# Designing a minibinder for a response regulatory domain

The target is a response regulatory domain-containing protein. The binding site centres on its helix running from about Asp126 to Val142, together with nearby strands and loops. The 94-residue binder meets it with two helices and adjoining loops.

Target sequence: MNTPVAEQPFEVLLAEDHPGDVRLTREALKGSAVRINLSVAANGEETLAFLRRQGNYTGATRPSMVLLDLNMPKKNGWEVLLETKKDPELDCIPVVILTTSGAQEDIVRSYKLHANAYITKPNRMDRWAFIVKAMEEFLLHVARLPHTAARRKKTEAAERQLSRRTSRPSAPELSVGSISV

Starting binder: MREEAKEFARELLQAERFINKGGVKAIIKSDPEVGKHYIDYMKKKLKNLEENLKEMFSISADKFTEEEKKEIAEVVKKEMEEDIKELEEELKKQ

Structure prediction before any mutation:
Amino acid sequence: MNTPVAEQPFEVLLAEDHPGDVRLTREALKGSAVRINLSVAANGEETLAFLRRQGNYTGATRPSMVLLDLNMPKKNGWEVLLETKKDPELDCIPVVILTTSGAQEDIVRSYKLHANAYITKPNRMDRWAFIVKAMEEFLLHVARLPHTAARRKKTEAAERQLSRRTSRPSAPELSVGSISV
Amino acid sequence: MREEAKEFARELLQAERFINKGGVKAIIKSDPEVGKHYIDYMKKKLKNLEENLKEMFSISADKFTEEEKKEIAEVVKKEMEEDIKELEEELKKQ
């Protein structure tokens, strides 16, 4: 790794118990123009342990995004979503539901529990590209700006107050022409 | 519009909306400057929408007529404009 700081990958946690879906998600993400380090948790308990850096995950890197399947053993995705969003240390991590259910009631419930997005898993690999392109743009334009550093800066600024008013991100960077919607 | 074109637009917008609208709303509350940066990026995407859609058409297995591509572009444009407006209103509350 001759230049790890300049090309550090974005950290994404996939909470998914189905090995075939894990494999498909990995394959789709290989087409990404950005480097993604995909960590996988196979059930709800492991997902929360990863996020809380407990047990075998004390060295885990905080993800910039969680892709969360609702249908998992040992704590289902609903329980994971609820616990993540009520924890002040975790509620700022974007949680994207990625699941087979297209039921309107599941969509509504997920937003009431503060999921950041709900995506029905595509049947087609060419449709996975829509998801990957949207993830690339979010990671490049939101997650690369250091949320953790900005949070630490806002904590220090809350003690001083003036830093917040002078803290301004760089001018928006023009990305390559890609579609995310 | 043909059902395949409607489905293309729907799936493209679903992917865009999950990150651009939902994720940015959450970030605007905790870091309004990052939120503003992303809204400005969305506006740049909207200005380049036709070129961006050419890429998505090229990676899709579906084939659309030029009229269908224009219909898809109009739907996507309208929805992105509404999403940007909603996010700008959310930013003003901060």

All structures and binding effects here are a model's estimates, not measurements. Every mutation is in the binder, and each mutant is compared with the current lead, initially the starting design.

## Glu16 to Arg, Phe18 to Ala, Ile27 to Phe

Problem: In helix 1, Glu16 sits near the target's like-charged Glu137, Phe18 contacts its Val96, Ile119 and Ala134, and Ile27 its Phe138 and Val142. Say we make these mutations: gain, loss or no real change in predicted binding?

Solution: Gain, and this mutant becomes the current lead. The binder shifts, Ala18 meets target Ala117 and Ile119, and Phe27 adds target Pro94 and His147. Arg16 only grazes Glu137 but probably relieves repulsion. No single mutation can be credited.

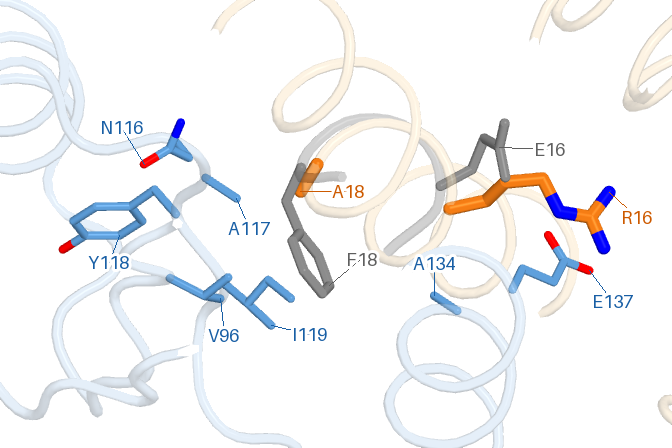
Phe18 to Ala and Glu16 to Arg near target Ile119, Ala134 and Glu137, with old side chains gray, new ones orange and target residues blue. Only one of the repeated predictions is pictured each time, with dashes for its possible hydrogen bonds; the text follows the consensus of the predictions, so the two can differ.

## Gly23 to Gln, Met56 to Trp, Ser60 to Tyr

Problem: Gly23 in helix 1 grazes target Asn116 and Phe138, Met56 in helix 2 rests on target Phe130 and Lys133, and loop residue Ser60 hydrogen-bonds to target Arg127. Does predicted binding get worse or better?

Solution: Much worse, most likely. No reliable complex emerges, perhaps because the larger side chains crowd the interface.

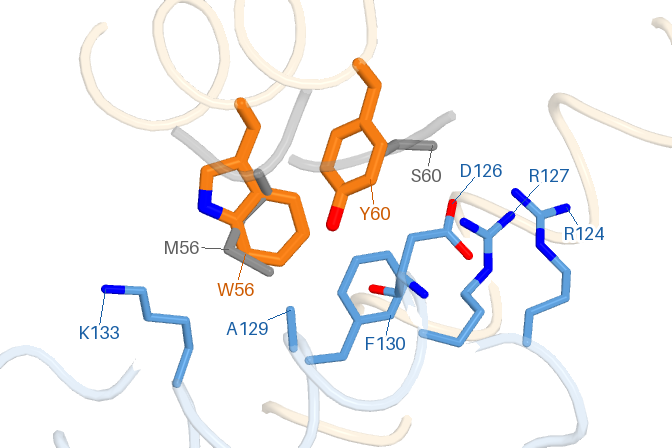
Met56 to Trp and Ser60 to Tyr, overlaid on the earlier pose by target Arg127, Phe130 and Lys133.

## Leu12 to Gln, Asn20 to Gln, Glu33 to Met

Problem: In helix 1, Leu12 contacts target Phe130 and Asn20 hydrogen-bonds to target Ala134's backbone. Glu33 in helix 2 has no steady partner. Would the modelled mutant hold on more firmly?

Solution: No, less firmly. Gln12 only brushes Phe130, and neither Gln20 nor Met33 holds a contact. Polar glutamine probably covers the aromatic ring poorly.

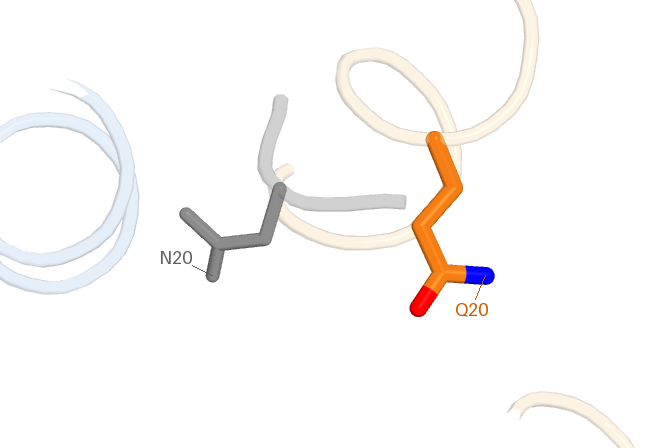
Asn20 to Gln, with the old binder overlaid on the new pose and no target residue close enough to draw.

## Ala26 to Tyr, Glu33 to Asp, Glu55 to Gln

Problem: Ala26 in helix 1 skims target Asn116. In helix 2, Glu33 is unpartnered and Glu55 forms a salt bridge with target Lys133. Is this mutant predicted to outperform the current lead?

Solution: No, they perform alike. All three new residues touch the target only lightly, so the lost salt bridge seems dispensable.

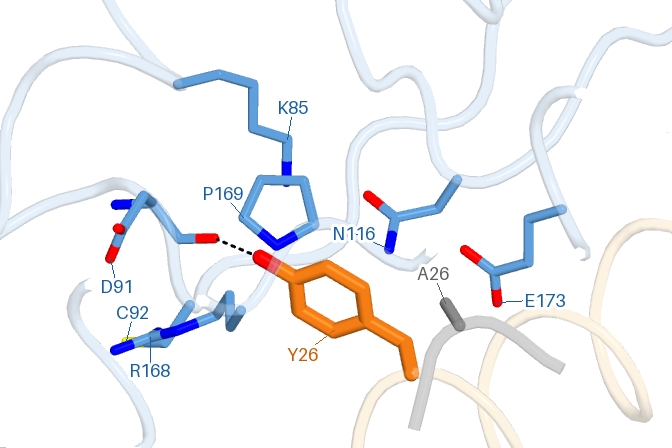
Ala26 to Tyr near target Lys85 and Asn116.

## Glu11 to Asn, Asn20 to Ala, Glu33 to Asp

Problem: Glu11 in helix 1 pairs with target Arg127 and touches Phe130, Asn20 bonds to the target backbone, and Glu33 is unpartnered. Is this mutant's computed binding worse?

Solution: No, it is equivalent. Asn11 hydrogen-bonds to Arg127, while Ala20 and binder Tyr38 meet target Glu137, plausibly offsetting the lost bonds.

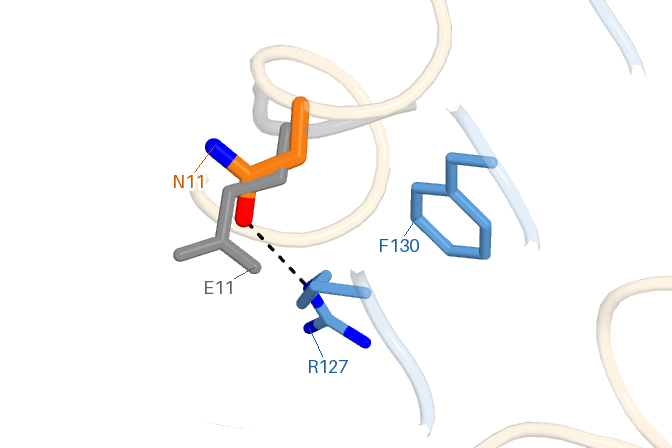
Glu11 to Asn beside target Arg127 and Phe130.

## Leu12 to Gln, Asp40 to Glu, Met56 to Gln

Problem: Leu12 and Met56 both lie against target Phe130, while Asp40 in helix 2 has no steady contact. Does the mutant gain or lose predicted affinity?

Solution: It loses a great deal. Gln12 still meets Phe130, but Gln56 leaves it, and binder Ile59 and Ser60 lose contacts too. This patch probably needs hydrophobic partners.

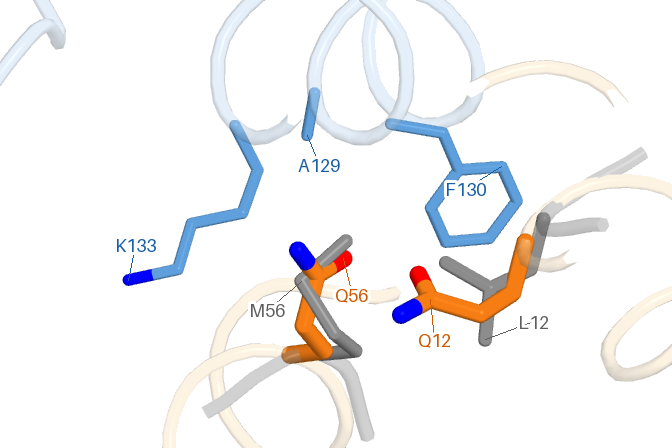
Met56 to Gln and Leu12 to Gln around target Phe130 and Lys133.

## Val34 to Lys, Tyr41 to Arg, Glu55 to Ile

Problem: Along helix 2, Val34 contacts target Leu145, Tyr41 target Glu137 and His141, and Glu55 target Lys133. Say we replace all three: gain, loss or no real change in predicted binding?

Solution: A large loss, with no dependable pose. Long cationic side chains may be poor substitutes for valine and an aromatic ring here.

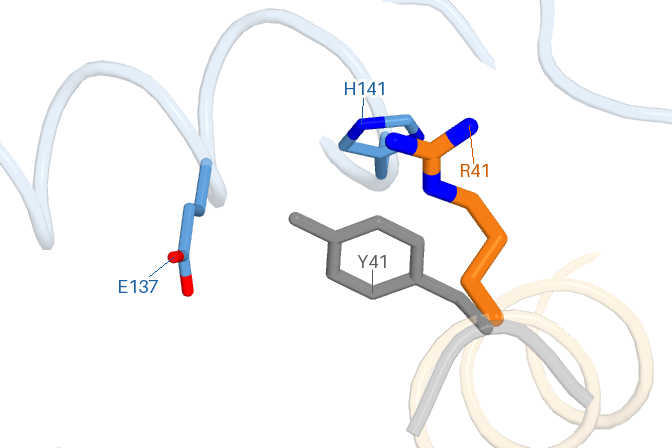
Tyr41 to Arg, overlaid on the earlier pose by target Glu137 and His141.

## Ala18 to Ser, Gly22 to Arg, Ser60 to Leu

Problem: Ala18 faces target Ala117 and Ile119, Gly22 in helix 1 skims target Asn116, and Ser60 bonds to target Arg127. Should we expect worse or better binding?

Solution: Far worse, most likely. The model cannot place the binder reliably. Ser18 brings polarity to a nonpolar patch and Leu60 lacks a hydroxyl; either could contribute.

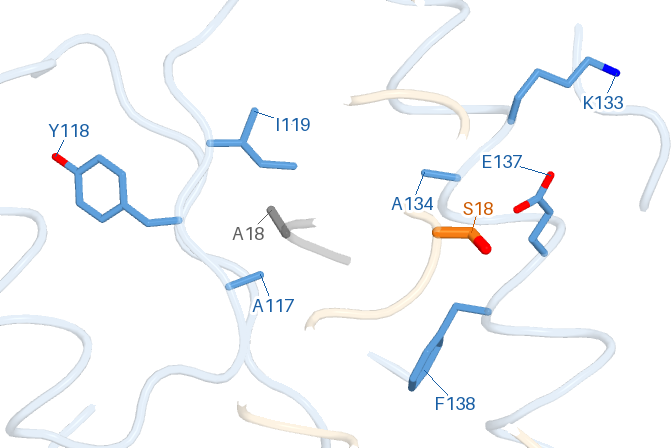
Ala18 to Ser, overlaid on the earlier pose by target Ala117 and Ile119.

## Phe8 to Leu, His37 to Asn, Glu55 to Gln

Problem: Phe8 in helix 1 contacts target Phe130, His37 in helix 2 target His141 and Leu145, and Glu55 target Lys133. Would the modelled grip be firmer?

Solution: No, much weaker. Leu8 still meets Phe130, but Asn37 and Gln55 disengage. Gln55 was tolerated earlier, so suspicion falls on the two lost rings.

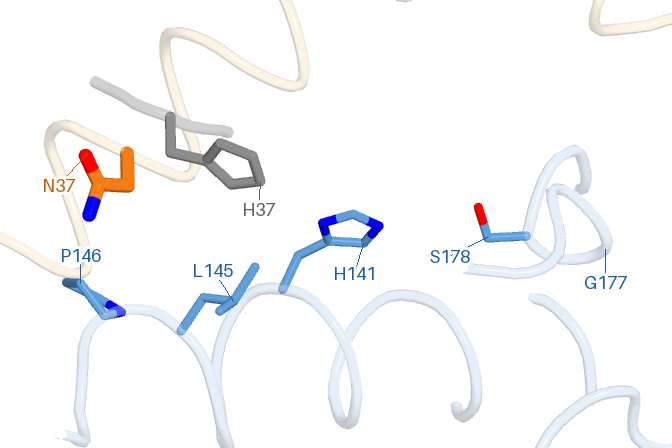
His37 to Asn near target His141 and Leu145.

## Ala18 to Phe, Gly22 to Glu, Tyr41 to Phe

Problem: Ala18 and Gly22 face the target's Asn116 to Ile119 stretch, and Tyr41 lies on its Glu137 and His141. Does this mutant outperform the current lead in predicted binding?

Solution: No, it underperforms. Phe41 keeps its partners and Glu22 reaches target Tyr111. Phe18 contacts a broad hydrophobic patch, but the pose shifts and binder Ile19 loses target Val96, Ile119 and Ala134. The ring may displace its neighbour.

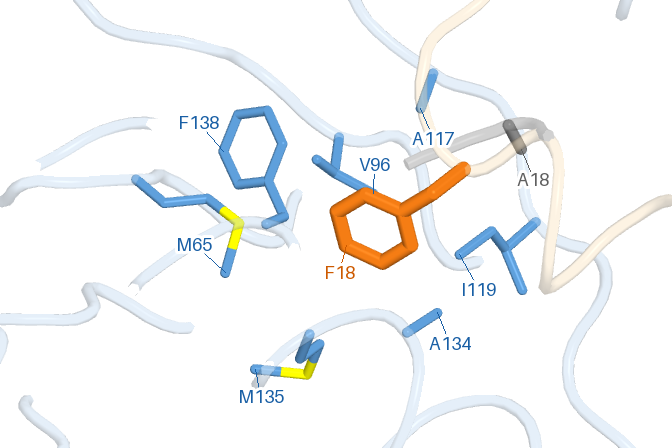
Ala18 to Phe among target Val96, Ile119, Met135 and Phe138.

## Glu11 to Trp, Leu12 to Gln, Asp62 to Glu

Problem: Glu11 pairs with target Arg127, Leu12 contacts target Phe130, and loop residue Asp62 bridges target Arg124 and Arg127. Is this mutant predicted to bind worse?

Solution: Yes, it is worse. Trp11 adds target Pro122 but gives up its salt bridge, and Glu62 keeps both bridges while sitting near the target's like-charged Asp126. Gln12 is again a suspect.

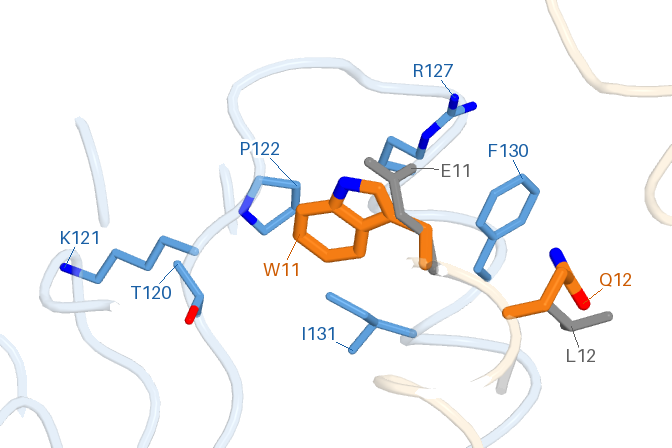
Glu11 to Trp and Leu12 to Gln near target Pro122, Arg127 and Phe130.

## Asn20 to Ala, Asp31 to Glu, Glu55 to Ile

Problem: Asn20 and loop residue Asp31 bond to the backbone of target Ala134 and His147 respectively, and Glu55 pairs with target Lys133. Is computed affinity gained or lost?

Solution: Neither. All three bonds go, but Glu31 still touches His147, and Ala20 and binder Tyr38 again meet target Glu137, perhaps compensating.

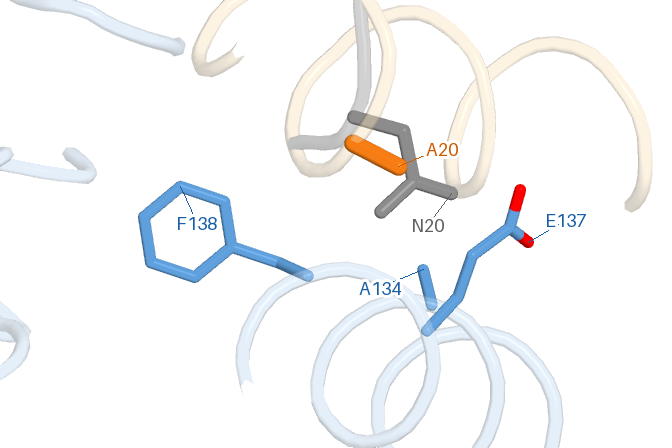
Asn20 to Ala beside target Ala134, Glu137 and Phe138.

## Ile19 to Leu, Lys45 to Tyr, Ile59 to Leu

Problem: Ile19 in helix 1 sits among target Val96, Ile119, Ala134, Met135 and Phe138. In helix 2, Lys45 pairs with target Glu137 and Ile59 touches target Ala129. Say we make these mutations: gain, loss or no real change in predicted binding?

Solution: Gain, making this the current lead. Leu19 keeps every partner except Phe138, Leu59 adds target Lys133, and Tyr45 only grazes Glu137. Leucine's shape and preference for helices may help, though no mutation is isolated.

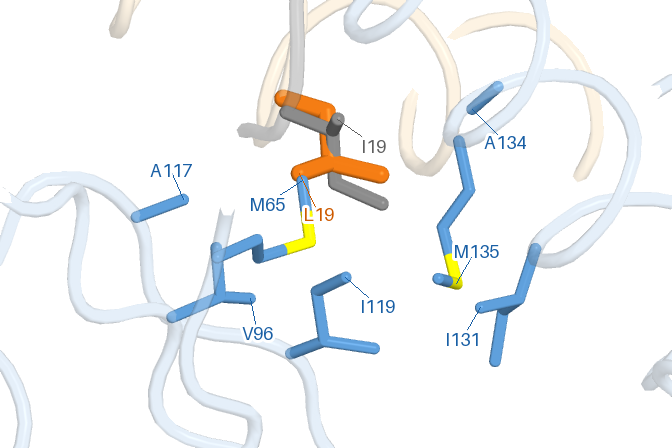
Ile19 to Leu among target Val96, Ile119, Ala134 and Met135.

## Leu12 to Phe, Arg16 to Leu, Leu59 to Met

Problem: Leu12 contacts target Phe130, Arg16 now forms a salt bridge with target Glu137, and Leu59 spans target Ala129 and Lys133. Does modelled binding get worse or better?

Solution: Much worse, most likely. Phe12 stays on Phe130, but Leu16 cannot pair with Glu137 and Met59 drops Lys133. The pose shifts and binder His37 leaves target His141, so the cost is probably shared.

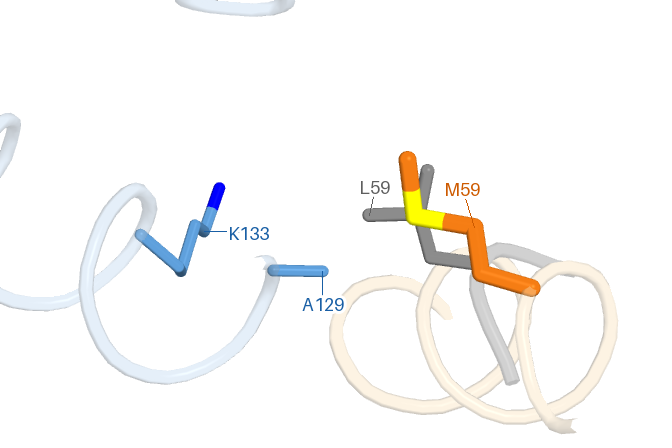
Leu59 to Met beside target Ala129 and Lys133.

## Leu19 to Val, Ala26 to Ser, Ala61 to Gln

Problem: Leu19 fills the target's hydrophobic patch, Ala26 has no steady partner, and loop residue Ala61 bonds through its backbone to target Asp126. Would the mutant be expected to hold more firmly?

Solution: No, less firmly. Gln61 keeps that bond, but the binder shifts and Val19 trades target Val96 and Met135 for Phe138. Valine may be too short.

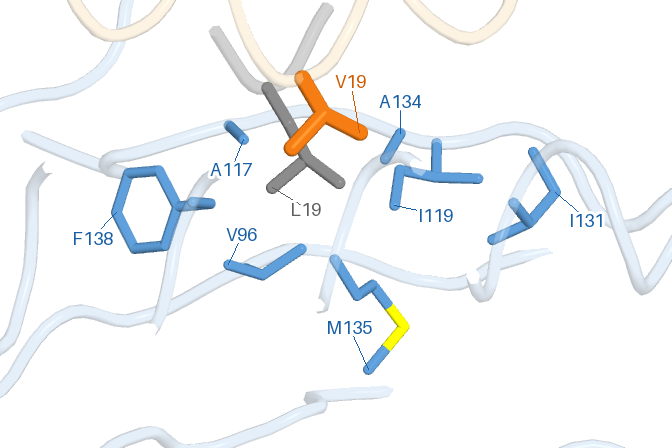
Leu19 to Val near target Val96, Ile119, Met135 and Phe138.

## Phe8 to Asn, Leu59 to Gln, Ser60 to Ala

Problem: Phe8 contacts target Phe130, Leu59 target Ala129 and Lys133, and Ser60 bonds to target Asp126 and Arg127. Does this mutant outperform the current lead in the model?

Solution: No, it falls far short, with no trustworthy pose. Losing hydrophobic cover and the serine hydroxyl together probably loosens this end of the interface.

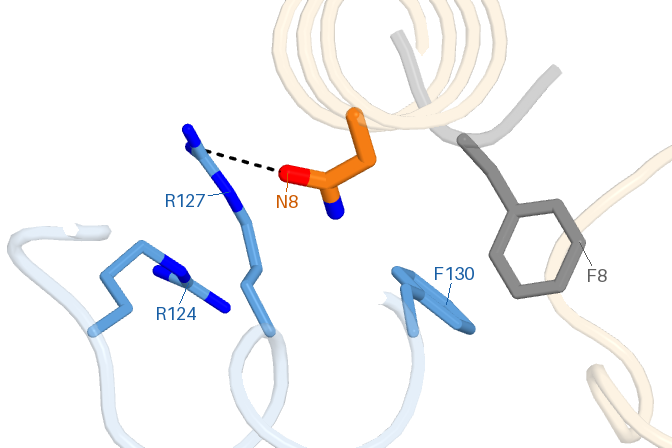
Phe8 to Asn, overlaid on the earlier pose by target Arg127 and Phe130.

## Leu19 to Val, Asn20 to Gly, Val34 to Leu

Problem: Leu19 sits in the hydrophobic patch, Asn20 bonds to target Ala134, Glu137 and Phe138, and Val34 contacts target Val142 and Leu145. Is this mutant's predicted binding worse?

Solution: Yes, it is worse. The pose shifts, Val19 loses target Val96 and Ile119, Gly20 loses the hydrogen bonds, and Leu34 leaves Leu145. Valine again seems short, and glycine may weaken the helix.

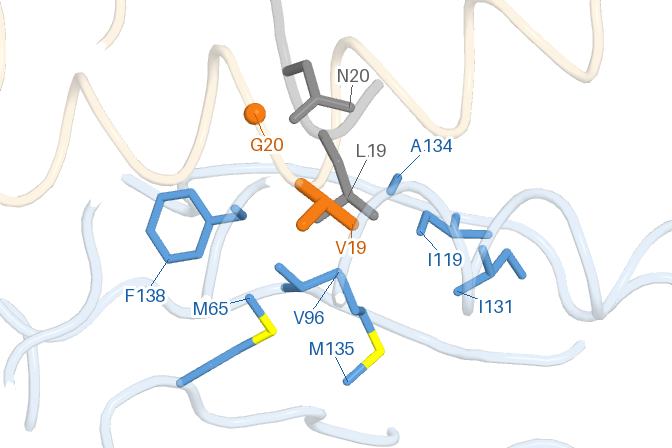
Leu19 to Val and Asn20 to Gly near target Val96, Ile119, Ala134 and Phe138.

## The final design

The best design carries Glu16 to Arg, Phe18 to Ala, Ile19 to Leu, Ile27 to Phe, Lys45 to Tyr and Ile59 to Leu. It is predicted to bind far better than the start, with a confidently modelled interface.

Final binder: MREEAKEFARELLQARRALNKGGVKAFIKSDPEVGKHYIDYMKKYLKNLEENLKEMFSLSADKFTEEEKKEIAEVVKKEMEEDIKELEEELKKQ

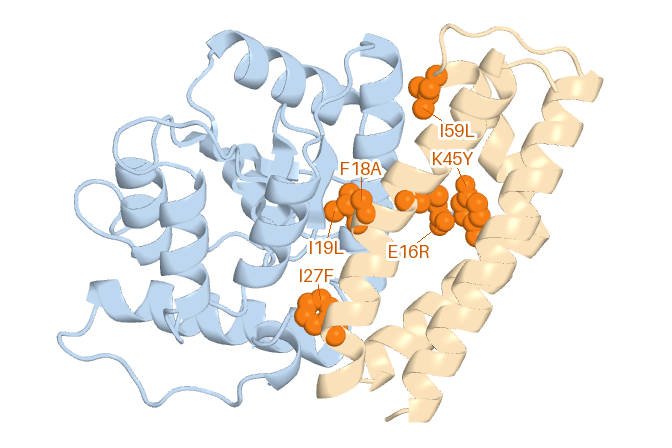
The final complex, with the target pale blue, the binder pale orange and side chains that differ from the start as orange spheres.

## What this target wants

Because mutations came in groups, these preferences are inferences. The predictions favor hydrophobic cover for target Phe130 from binder Phe8, Leu12 and Met56, with Leu59 alongside. The patch around target Val96, Ile119 and Met135 suits binder Leu19 beside a small, nonpolar Ala18. Around target His141, Val142 and Leu145, they favor binder Phe27, Val34 and the rings of His37 and Tyr41.

Among polar contacts, they favor binder Arg16 opposite target Glu137, and Ser60 and Asp62 near target Arg127. Binder positions 33 and 55 appear tolerant. They argue against polar residues at binder positions 8, 12, 56 and 59, extra bulk at 18 or 56, valine at 19, and replacing Ser60.